Mutational analysis of an antibody Fv against a mycobacterial CdiI domain protein

The starting design was an antibody Fv whose heavy chain (HC) and light chain (LC) lay across helices and loops of the target, a CdiI immunity protein domain-containing protein from Mycobacteriaceae. All structures were predicted, and the binding outcomes were computed from their interfaces rather than measured.

Target sequence: MTLGDDFSLSDAIALYLKRYPGKNDEEFNAQYGSASDSALAGVKSILREAMQIEPDWDRLSLNEAGDYVESVIHDRYPDLNAKALEAIGNYYTFLMR

Starting design: VH: QVQLVQSGAEVKKPGSSVKVSCKASGYTFTNSIFSWVRQAPGQGLEWMGRIPSYDGITNYAQKFQGRVTITADKSTSTAYMELSSLRSEDTAVYYCARIDLGGLDGSVLDYWGQGTTVTVSS VL: QSVLTQPPSASGTPGQRVTISCSGSSSNIGDYGVNWYQQLPGTAPKLLIYDALLDPRGVPDRFSGSKSGTSASLAISGLQSEDEADYYCAALDGSSLTIVFGGGIKLTVL

Here is the predicted structure of the unmutated complex.
């Protein structure tokens, strides 16, 4: 996977997850037009990667696990901004509730 | 690979309790969430509740609140559902199912046990 | 009374395209994804289709799902005799944080 414009990926993540757990497909597709498939593939790839992280549940609460996931994703993708990382952490903690 | 194997069929009297087990294999049990779903004869699917294996904090459908207890045992990789004060209308097939962690909203049940028939009769 | 509404039955002939509907509300289908399960007689339900965000599953391409407003559809093209089953839609209900199901639809292949 190539991270050619990490600000663009950060914006895509934040926009796609803007109404999470509700869907934001209409706004996302309007923003990205013909690039929607490519942008969504990038978002999906990172969200799947986040859900594969296995926190140490013997040490961490759910919210701490979310923070841990944000830190691991940030280490792997250092150009993701704080808004995108927070959106990923909220996505993780909702699904793991 | 991923497999959920449930305990065998049960015949129960009204007023008693039943406890169904669901043993998981082929994935990390402690990083999983289980749901229980039942299906009465000739009827549709009915969600009963769920449990995250890692913290045990359950969420139950209101219809079953007070009668259902869902638990998980990390040491045996087994989830349990116990239904008390059984009535004839509780006759059903009871399924355990795993929530797909890759799902957008946590409603996707990607693997199901084979089902456990519980018959409640006098 | 199921929370999501499905017609009780549908039918088609081999090779046809069949569309199965599911109707809900803003608190479930309106805000969340829709999942579809196939149940063959005497077996457990099997996840067939969910929101495209989280593919792939090894489900044949002739199955496809769509959603508009508070309604969803499952389309089966190239209908085959082994598609004869009960089909259930499901969604998260955000008002109760529960999973809600349709009543199921029996598909007969003639």
């Amino acid at each position: 996977m190539t991270l050619g414009d990490d600000f663009s990926l950060s914006d895509a993540i934040a926009l796609y997850l803007k109404r999470y757990p509700g869907k934001n497909d209409e706004e996302f597709n309007a923003q990205y037009g013909s690039a929607s498939d490519s942008a969504l593939a990038g978002v999906k790839s990172i969200l799947r990667e986040a859900m594969q992280i296995e926190p140490d549940w013997d040490r961490l609460s759910l919210n701490e696990a979310g923070d841990y996931v944000e830190s691991v994703i940030h280490d792997r993708y250092p150009d993701l901004n704080a808004k995108a990382l927070e959106a990923i952490g909220n996505y993780y903690t909702f699904l793991m509730r | 690979q991923v497999q959920l194997v449930q305990s065998g069929a049960e015949v129960k009297k009204p007023g008693s309790s039943v406890k169904v087990s669901c043993k998981a294999s082929g994935y990390t049990f402690t990083n999983s969430i289980f749901s229980w779903v039942r299906q009465a004869p000739g009827q549709g699917l009915e969600w009963m509740g769920r449990i995250p294996s890692y913290d045990g904090i359950t969420n139950y459908a209101q219809k079953f609140q007070g009668r259902v207890t869902i638990t998980a045992d990390k040491s045996t990789s087994t989830a349990y559902m116990e239904l008390s004060s059984l009535r004839s209308e509780d006759t059903a097939v009871y399924y355990c199912a795993r929530i797909d962690l890759g799902g957008l909203d946590g409603s996707v049940l990607d693997y199901w046990g084979q089902g456990t028939t519980v018959t409640v009769s006098s | 009374q199921s929370v999501l509404t499905q017609p009780p039955s549908a039918s088609g002939t081999p090779g046809q395209r069949v569309t199965i509907s599911c109707s809900g509300s803003s608190s479930n289908i309106g805000d969340y994804g829709v999942n579809w399960y196939q149940q063959l007689p005497g077996t457990a339900p099997k996840l067939l289709i969910y929101d495209a965000l989280l593919d792939p599953r090894g489900v044949p391409d002739r199955f496809s799902g769509s959603k508009s407003g508070t309604s969803a559809s499952l389309a089966i093209s190239g209908l085959q005799s082994e598609d004869e089953a009960d089909y259930y839609c499901a969604a998260l209900d955000g008002s109760s944080l529960t999973i809600v199901f349709g009543g199921g639809i029996k598909l007969t292949v003639l």

Numbering is sequential along each chain; binder residues carry the prefix HC or LC, and all others belong to the target. HC Ile33, HC Tyr54 and HC Leu101 gathered around Met96, and HC Arg50 hydrogen-bonded to the backbone of Arg97. HC Thr28 and HC Asn31 met the loop bearing Glu54 and Trp57, while HC Leu104 lay against Tyr20 and Lys23. LC Asp31 and LC Asp51 formed salt bridges with Arg19 and Lys23, respectively, LC Tyr32 rested on Pro21, and LC Leu92 on Phe94. Each variant was made from, and compared with, the best design so far, termed the template.

1. With HC Asp105Glu, the predicted association with the target seemed to hold. The aspartate, in CDR-H3, had only grazed Tyr20, Phe94 and Leu95. Glutamate, one methylene longer, reached Lys23 to form a salt bridge, and HC Arg50 gained a hydrogen bond to the Leu95 backbone. Lys23 already had an acidic partner in LC Asp51, which may explain why another added little. The mutation was not kept.

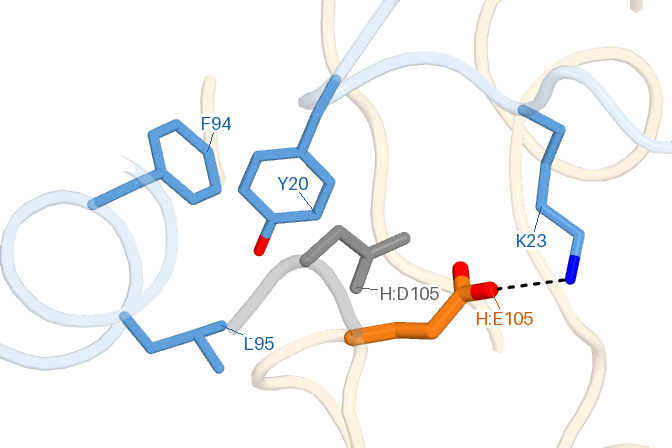
HC Asp105Glu, with the old side chain in gray, the new in orange, and target Tyr20, Lys23, Phe94 and Leu95 in blue. The close-ups each come from a single predicted structure, whose polar contacts are dashed; a bond that most other predictions lack is treated as absent in the text.

2. According to the prediction, LC Leu53Ile made the binder no better or worse at holding the target. This CDR-L2 residue exchanged a marginal contact with Lys44 for one with Arg48, and HC Leu101 picked up packing against Met51. Moving the branch point of so peripheral a side chain apparently mattered little, and the template stayed.

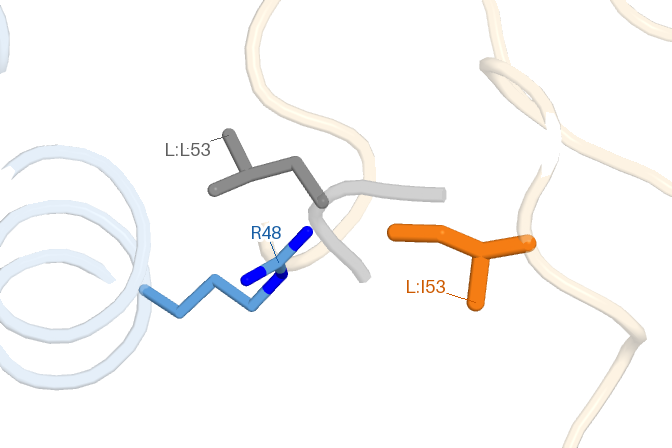
LC Leu53Ile near target Arg48, with the earlier binder overlaid on the new pose.

3. In the HC Gly103Phe variant, predicted binding was greatly diminished. The CDR-H3 glycine had sat just within reach of Tyr91 and Leu95, whereas the variant could not be placed reliably on the target. A phenyl ring may have lacked room there, or the loop may have needed a backbone conformation that glycine adopts most easily. Glycine was retained.

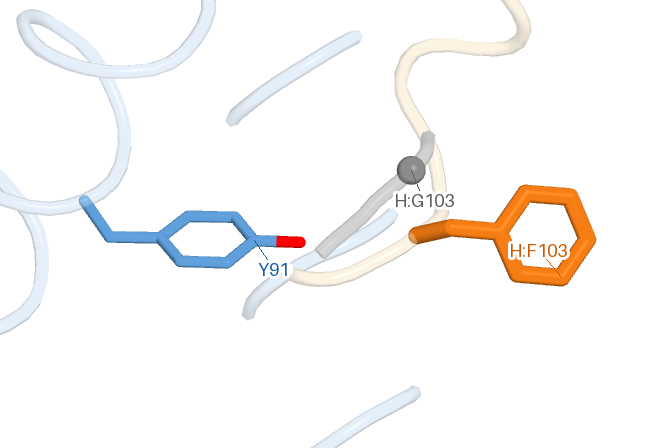
HC Gly103Phe shown with target Tyr91.

4. After HC Tyr54Phe, modelled binding remained comparable. Removing the hydroxyl from this CDR-H2 residue eliminated its hydrogen bond to the Met96 backbone, but the ring still lay against Trp57 and Met96. Elsewhere, HC Leu101 reached Met51 and the HC Gly103 backbone hydrogen-bonded to Tyr91. The ring probably mattered more than the hydroxyl, although the new contacts could have offset a loss. The template was unchanged.

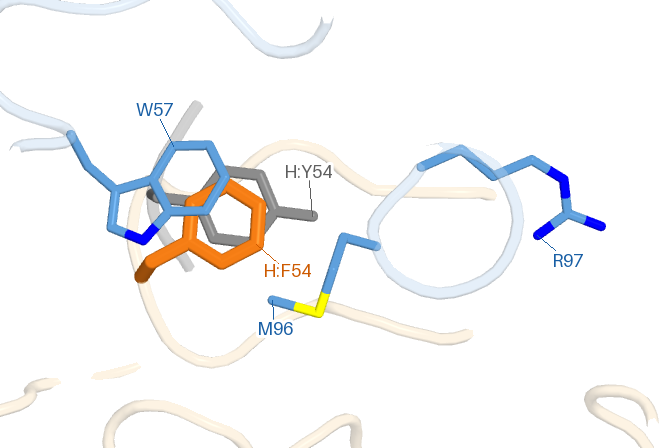
HC Tyr54Phe beside target Trp57, Met96 and Arg97.

5. The variant combining LC Tyr32Trp and LC Asp51Tyr was predicted to bind about on par with the template. In CDR-L1, the larger ring packed against Tyr20 instead of Pro21. In CDR-L2, the salt bridge to Lys23 disappeared and the tyrosine found no consistent partner. The two mutations may each have been neutral or may have cancelled out, and neither was carried forward.

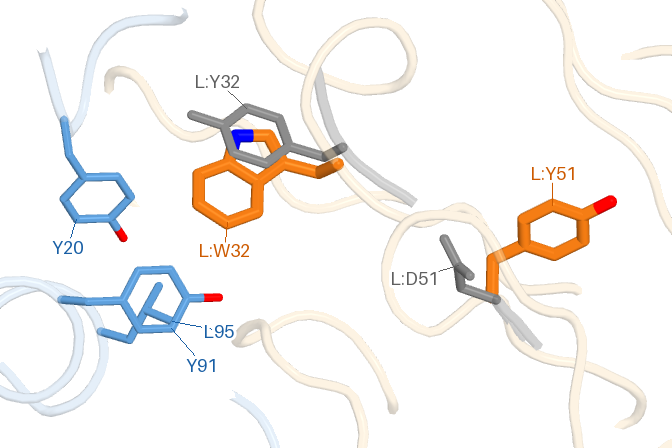
LC Tyr32Trp and LC Asp51Tyr with target Tyr20, Tyr91 and Leu95, the earlier binder overlaid on the new pose.

6. For HC Arg50Tyr, the computed result was a loss of binding relative to the template. The tyrosine, in CDR-H2, kept the hydrogen bond to the Arg97 backbone and added one to its side chain. HC Tyr54, HC Leu101 and HC Leu104 also gained packing against Leu62, Met51 and Tyr16, respectively. These added contacts did not explain the decline, and arginine stayed.

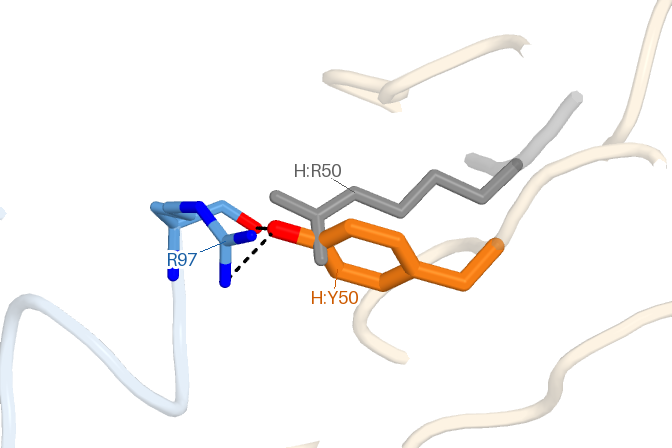
HC Arg50Tyr shown with target Arg97.

7. With HC Ile33Glu, the predicted association deteriorated sharply. The CDR-H1 isoleucine had formed part of the hydrophobic cluster around Met96, and the glutamate variant had no dependable binding geometry. Burying a carboxylate against methionine would strip away its water without supplying a countercharge, a plausible cause of the loss. Isoleucine was retained.

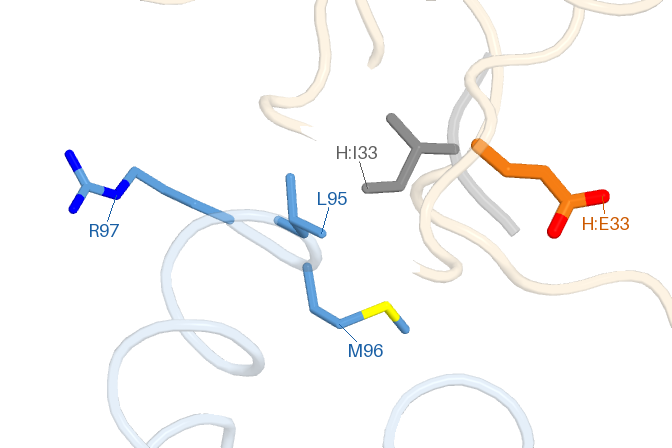
HC Ile33Glu with target Leu95, Met96 and Arg97, the variant overlaid on the earlier design's pose.

8. According to the prediction, LC Asp51Gln left the binder about as good at holding the target. The neutral amide gave up the salt bridge to Lys23 and merely brushed Lys44. Together with variant 5, this suggested that the ion pair contributed little net binding in the model, as is common where water competes for charged groups. The aspartate stayed.

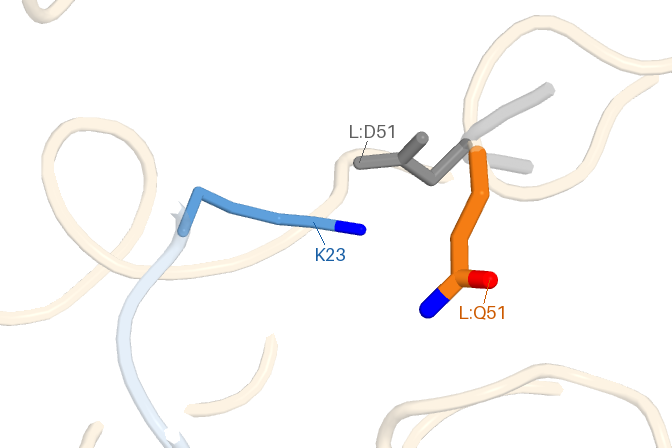
LC Asp51Gln shown with target Lys23.

9. In the LC Leu53Tyr variant, predicted binding was enhanced. The residue remained peripheral, grazing Asp25 instead of Lys44. The firmer new contacts were in the other chain: HC Arg50 packed against Arg97, HC Leu101 against Met51, and the HC Gly103 backbone hydrogen-bonded to Tyr91. The Fv may have settled differently, but the last two contacts had also appeared in variant 4 without benefit, so the cause was uncertain. This variant became the template.

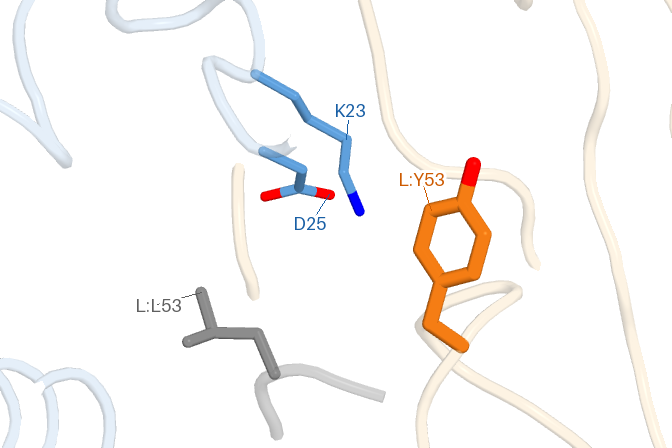
LC Leu53Tyr near target Lys23 and Asp25, with the earlier binder overlaid on the new pose.

10. After HC Arg50Glu, modelled binding deteriorated severely. The arginine had lain against Arg97 and hydrogen-bonded to its backbone despite their like charges. Glutamate offered the opposite charge, yet the variant yielded no reliable complex. The reach and packing of arginine apparently outweighed any repulsion; Arg97 also ends the target sequence, so its terminal carboxylate may have disfavored an acid. The mutation was discarded.

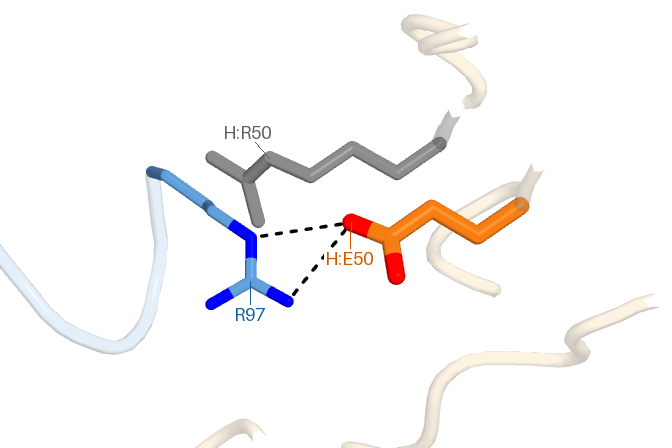
HC Arg50Glu shown with target Arg97.

11. The HC Thr30Tyr variant was predicted to bind roughly as tightly as the template. Where the CDR-H1 threonine had only skimmed Trp57, tyrosine lay against Glu54 and hydrogen-bonded to the Gln52 backbone. HC Asn31 and HC Arg50 gained hydrogen bonds to the backbones of Ile53 and Leu95, respectively. However, HC Asn31 lost its packing against Glu54, and HC Tyr54 lost both its packing and its hydrogen bond with Met96. Gains and losses seemed to balance, and the template was unchanged.

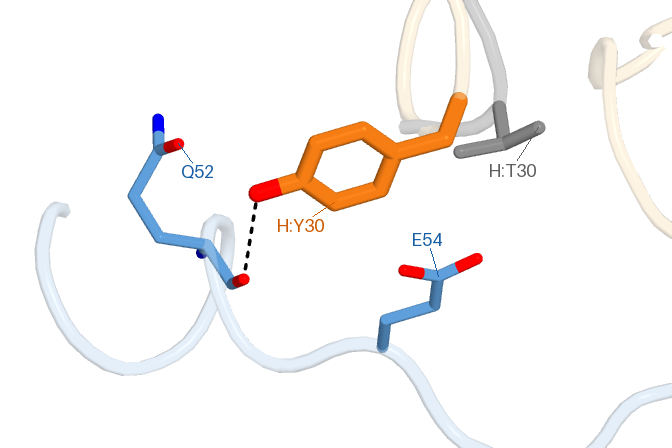
HC Thr30Tyr with target Gln52 and Glu54, the earlier binder overlaid on the new pose.

12. For HC Gly102Asn combined with LC Gly33Asp, the computed result was a gain in binding over the template. The CDR-H3 glycine had lacked a consistent partner, whereas asparagine packed against Arg48. In CDR-L1, aspartate turned a glancing contact with Lys23 into packing and a salt bridge, while LC Asp51 lost its own bridge to that lysine. HC Leu104 gained packing against Tyr91, and HC Gly103 lost its hydrogen bond there. LC Asp33 may have been a better-placed partner for Lys23, but neither mutation was tested alone. Both entered the template.

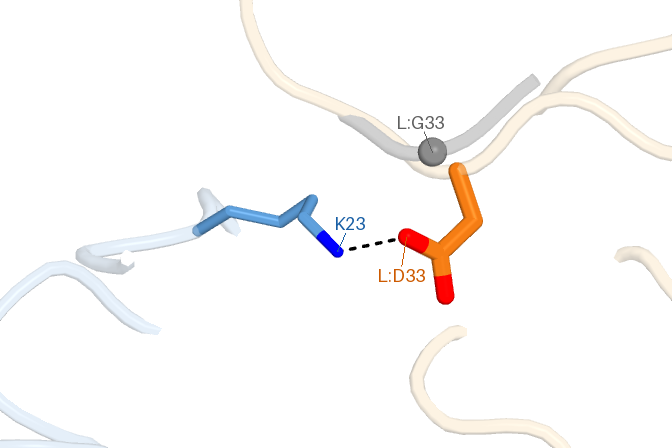
LC Gly33Asp beside target Lys23.

13. With LC Tyr53Leu, the predicted association seemed to improve. In this template the tyrosine had no persistent contact with the target, and the restored leucine only brushed Lys44, too little to explain the gain. The mutation reversed variant 9, suggesting that the preference here depended on the two mutations introduced since. Leucine was carried forward.

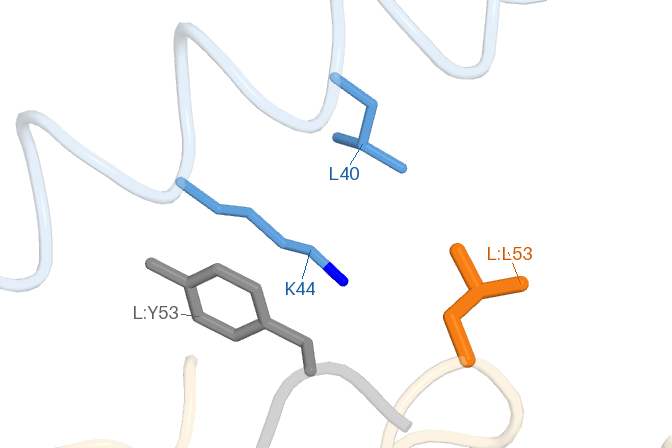
LC Tyr53Leu near target Leu40 and Lys44, with the earlier binder overlaid on the new pose.

14. According to the prediction, HC Pro52Glu together with HC Tyr54Ile made the binder much worse at holding the target. The proline had bordered Met96 and Arg97, while the tyrosine had covered Trp57 and Met96 and hydrogen-bonded to the latter's backbone. The variant could not be positioned with confidence. Loss of the aromatic ring, a less rigid CDR-H2 or an acid near Met96 could each have contributed. Neither mutation was kept.

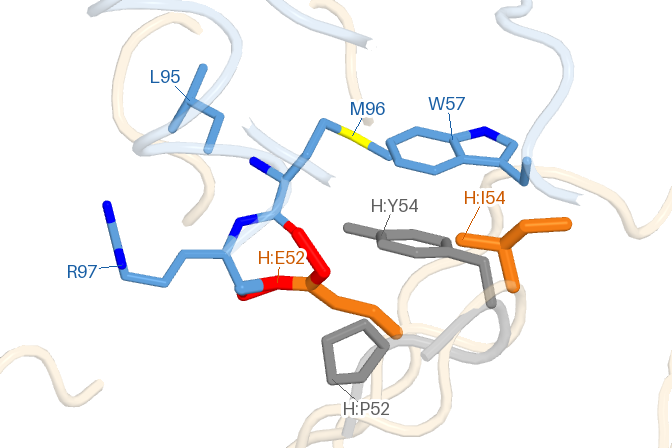
HC Pro52Glu and HC Tyr54Ile with target Trp57, Leu95, Met96 and Arg97.

15. In the HC Phe34Tyr variant, predicted binding was preserved. Neither ring at this CDR-H1 position engaged the target consistently, so the added hydroxyl presumably had nothing to offer the interface. Phenylalanine stayed.

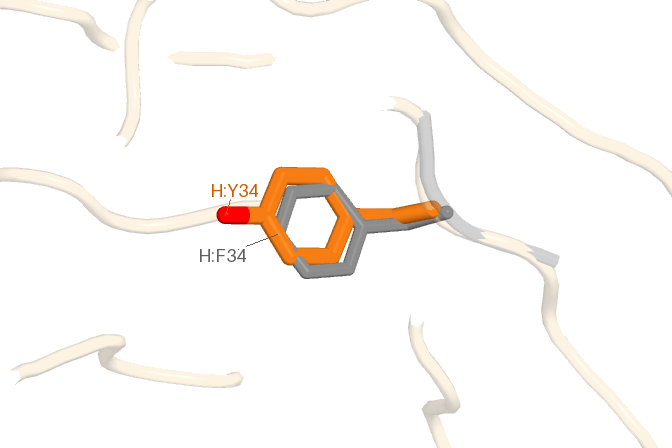
HC Phe34Tyr, with no target residue close enough to be drawn.

16. After HC Asn102Gln, modelled binding remained comparable. In the current template the asparagine only grazed Arg48, and the longer glutamine packed against it. Closer contact with this flexible side chain apparently added little, and asparagine was retained.

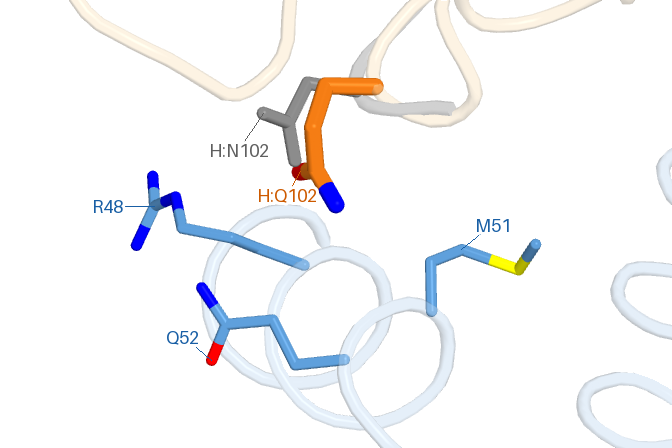
HC Asn102Gln with target Arg48, Met51 and Gln52.

17. The HC Arg50Gln variant was predicted to bind far more loosely than the template. Arginine had packed against Arg97, which the shorter glutamine scarcely reached. HC Asn31 also lost its packing against Glu54, and the LC Leu97 backbone lost a hydrogen bond to target Arg97. With aromatic, acidic and amide replacements all disfavored, this position probably depended on the length and guanidinium group of arginine. The template stayed.

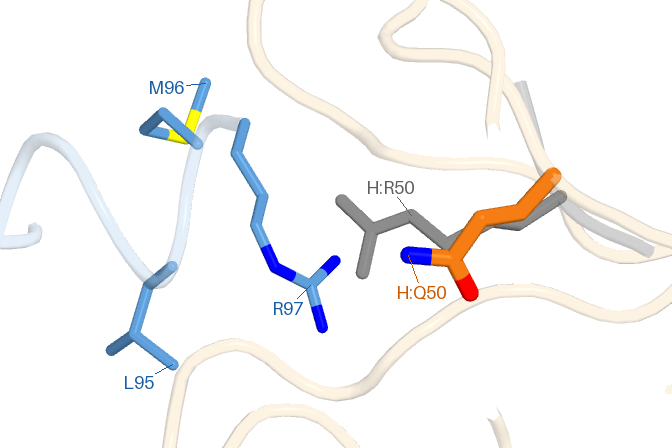
HC Arg50Gln with target Leu95, Met96 and Arg97.

The best design overall was variant 13, which differed from the start only by HC Gly102Asn and LC Gly33Asp. It was predicted to bind far better than the starting design, and its interface was modelled with confidence.

Final design: VH: QVQLVQSGAEVKKPGSSVKVSCKASGYTFTNSIFSWVRQAPGQGLEWMGRIPSYDGITNYAQKFQGRVTITADKSTSTAYMELSSLRSEDTAVYYCARIDLNGLDGSVLDYWGQGTTVTVSS VL: QSVLTQPPSASGTPGQRVTISCSGSSSNIGDYDVNWYQQLPGTAPKLLIYDALLDPRGVPDRFSGSKSGTSASLAISGLQSEDEADYYCAALDGSSLTIVFGGGIKLTVL

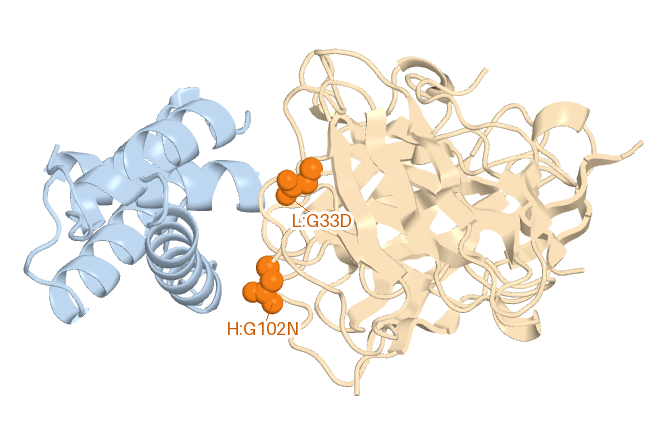
The final complex, with the target in pale blue, the binder in pale orange, and HC Asn102 and LC Asp33 as orange spheres.

The predictions favored a hydrophobic enclosure for Met96: aliphatic side chains at HC Ile33 and HC Leu101, the latter also reaching Met51, and tyrosine or phenylalanine at HC position 54 against Trp57. Beside this cluster they favored arginine at HC position 50, despite the like charge of Arg97. The final model extended the nonpolar contact through HC Leu104 on Tyr91, LC Leu92 and LC Leu97 on Phe94, and LC Tyr32 on Pro21 and Gly22, while HC Asn31 hydrogen-bonded to Trp57.

The favored design met the target's basic residues with acids, pairing LC Asp31 with Arg19, LC Asp33 with Lys23 and LC Asp51 with Lys44, and either amide served at HC position 102 near Arg48. Extra contacts alone did not ensure a predicted gain. The predictions argued against replacing HC Arg50, placing an acid at HC position 33, putting a bulky ring at HC Gly103, or combining HC Pro52Glu with HC Tyr54Ile.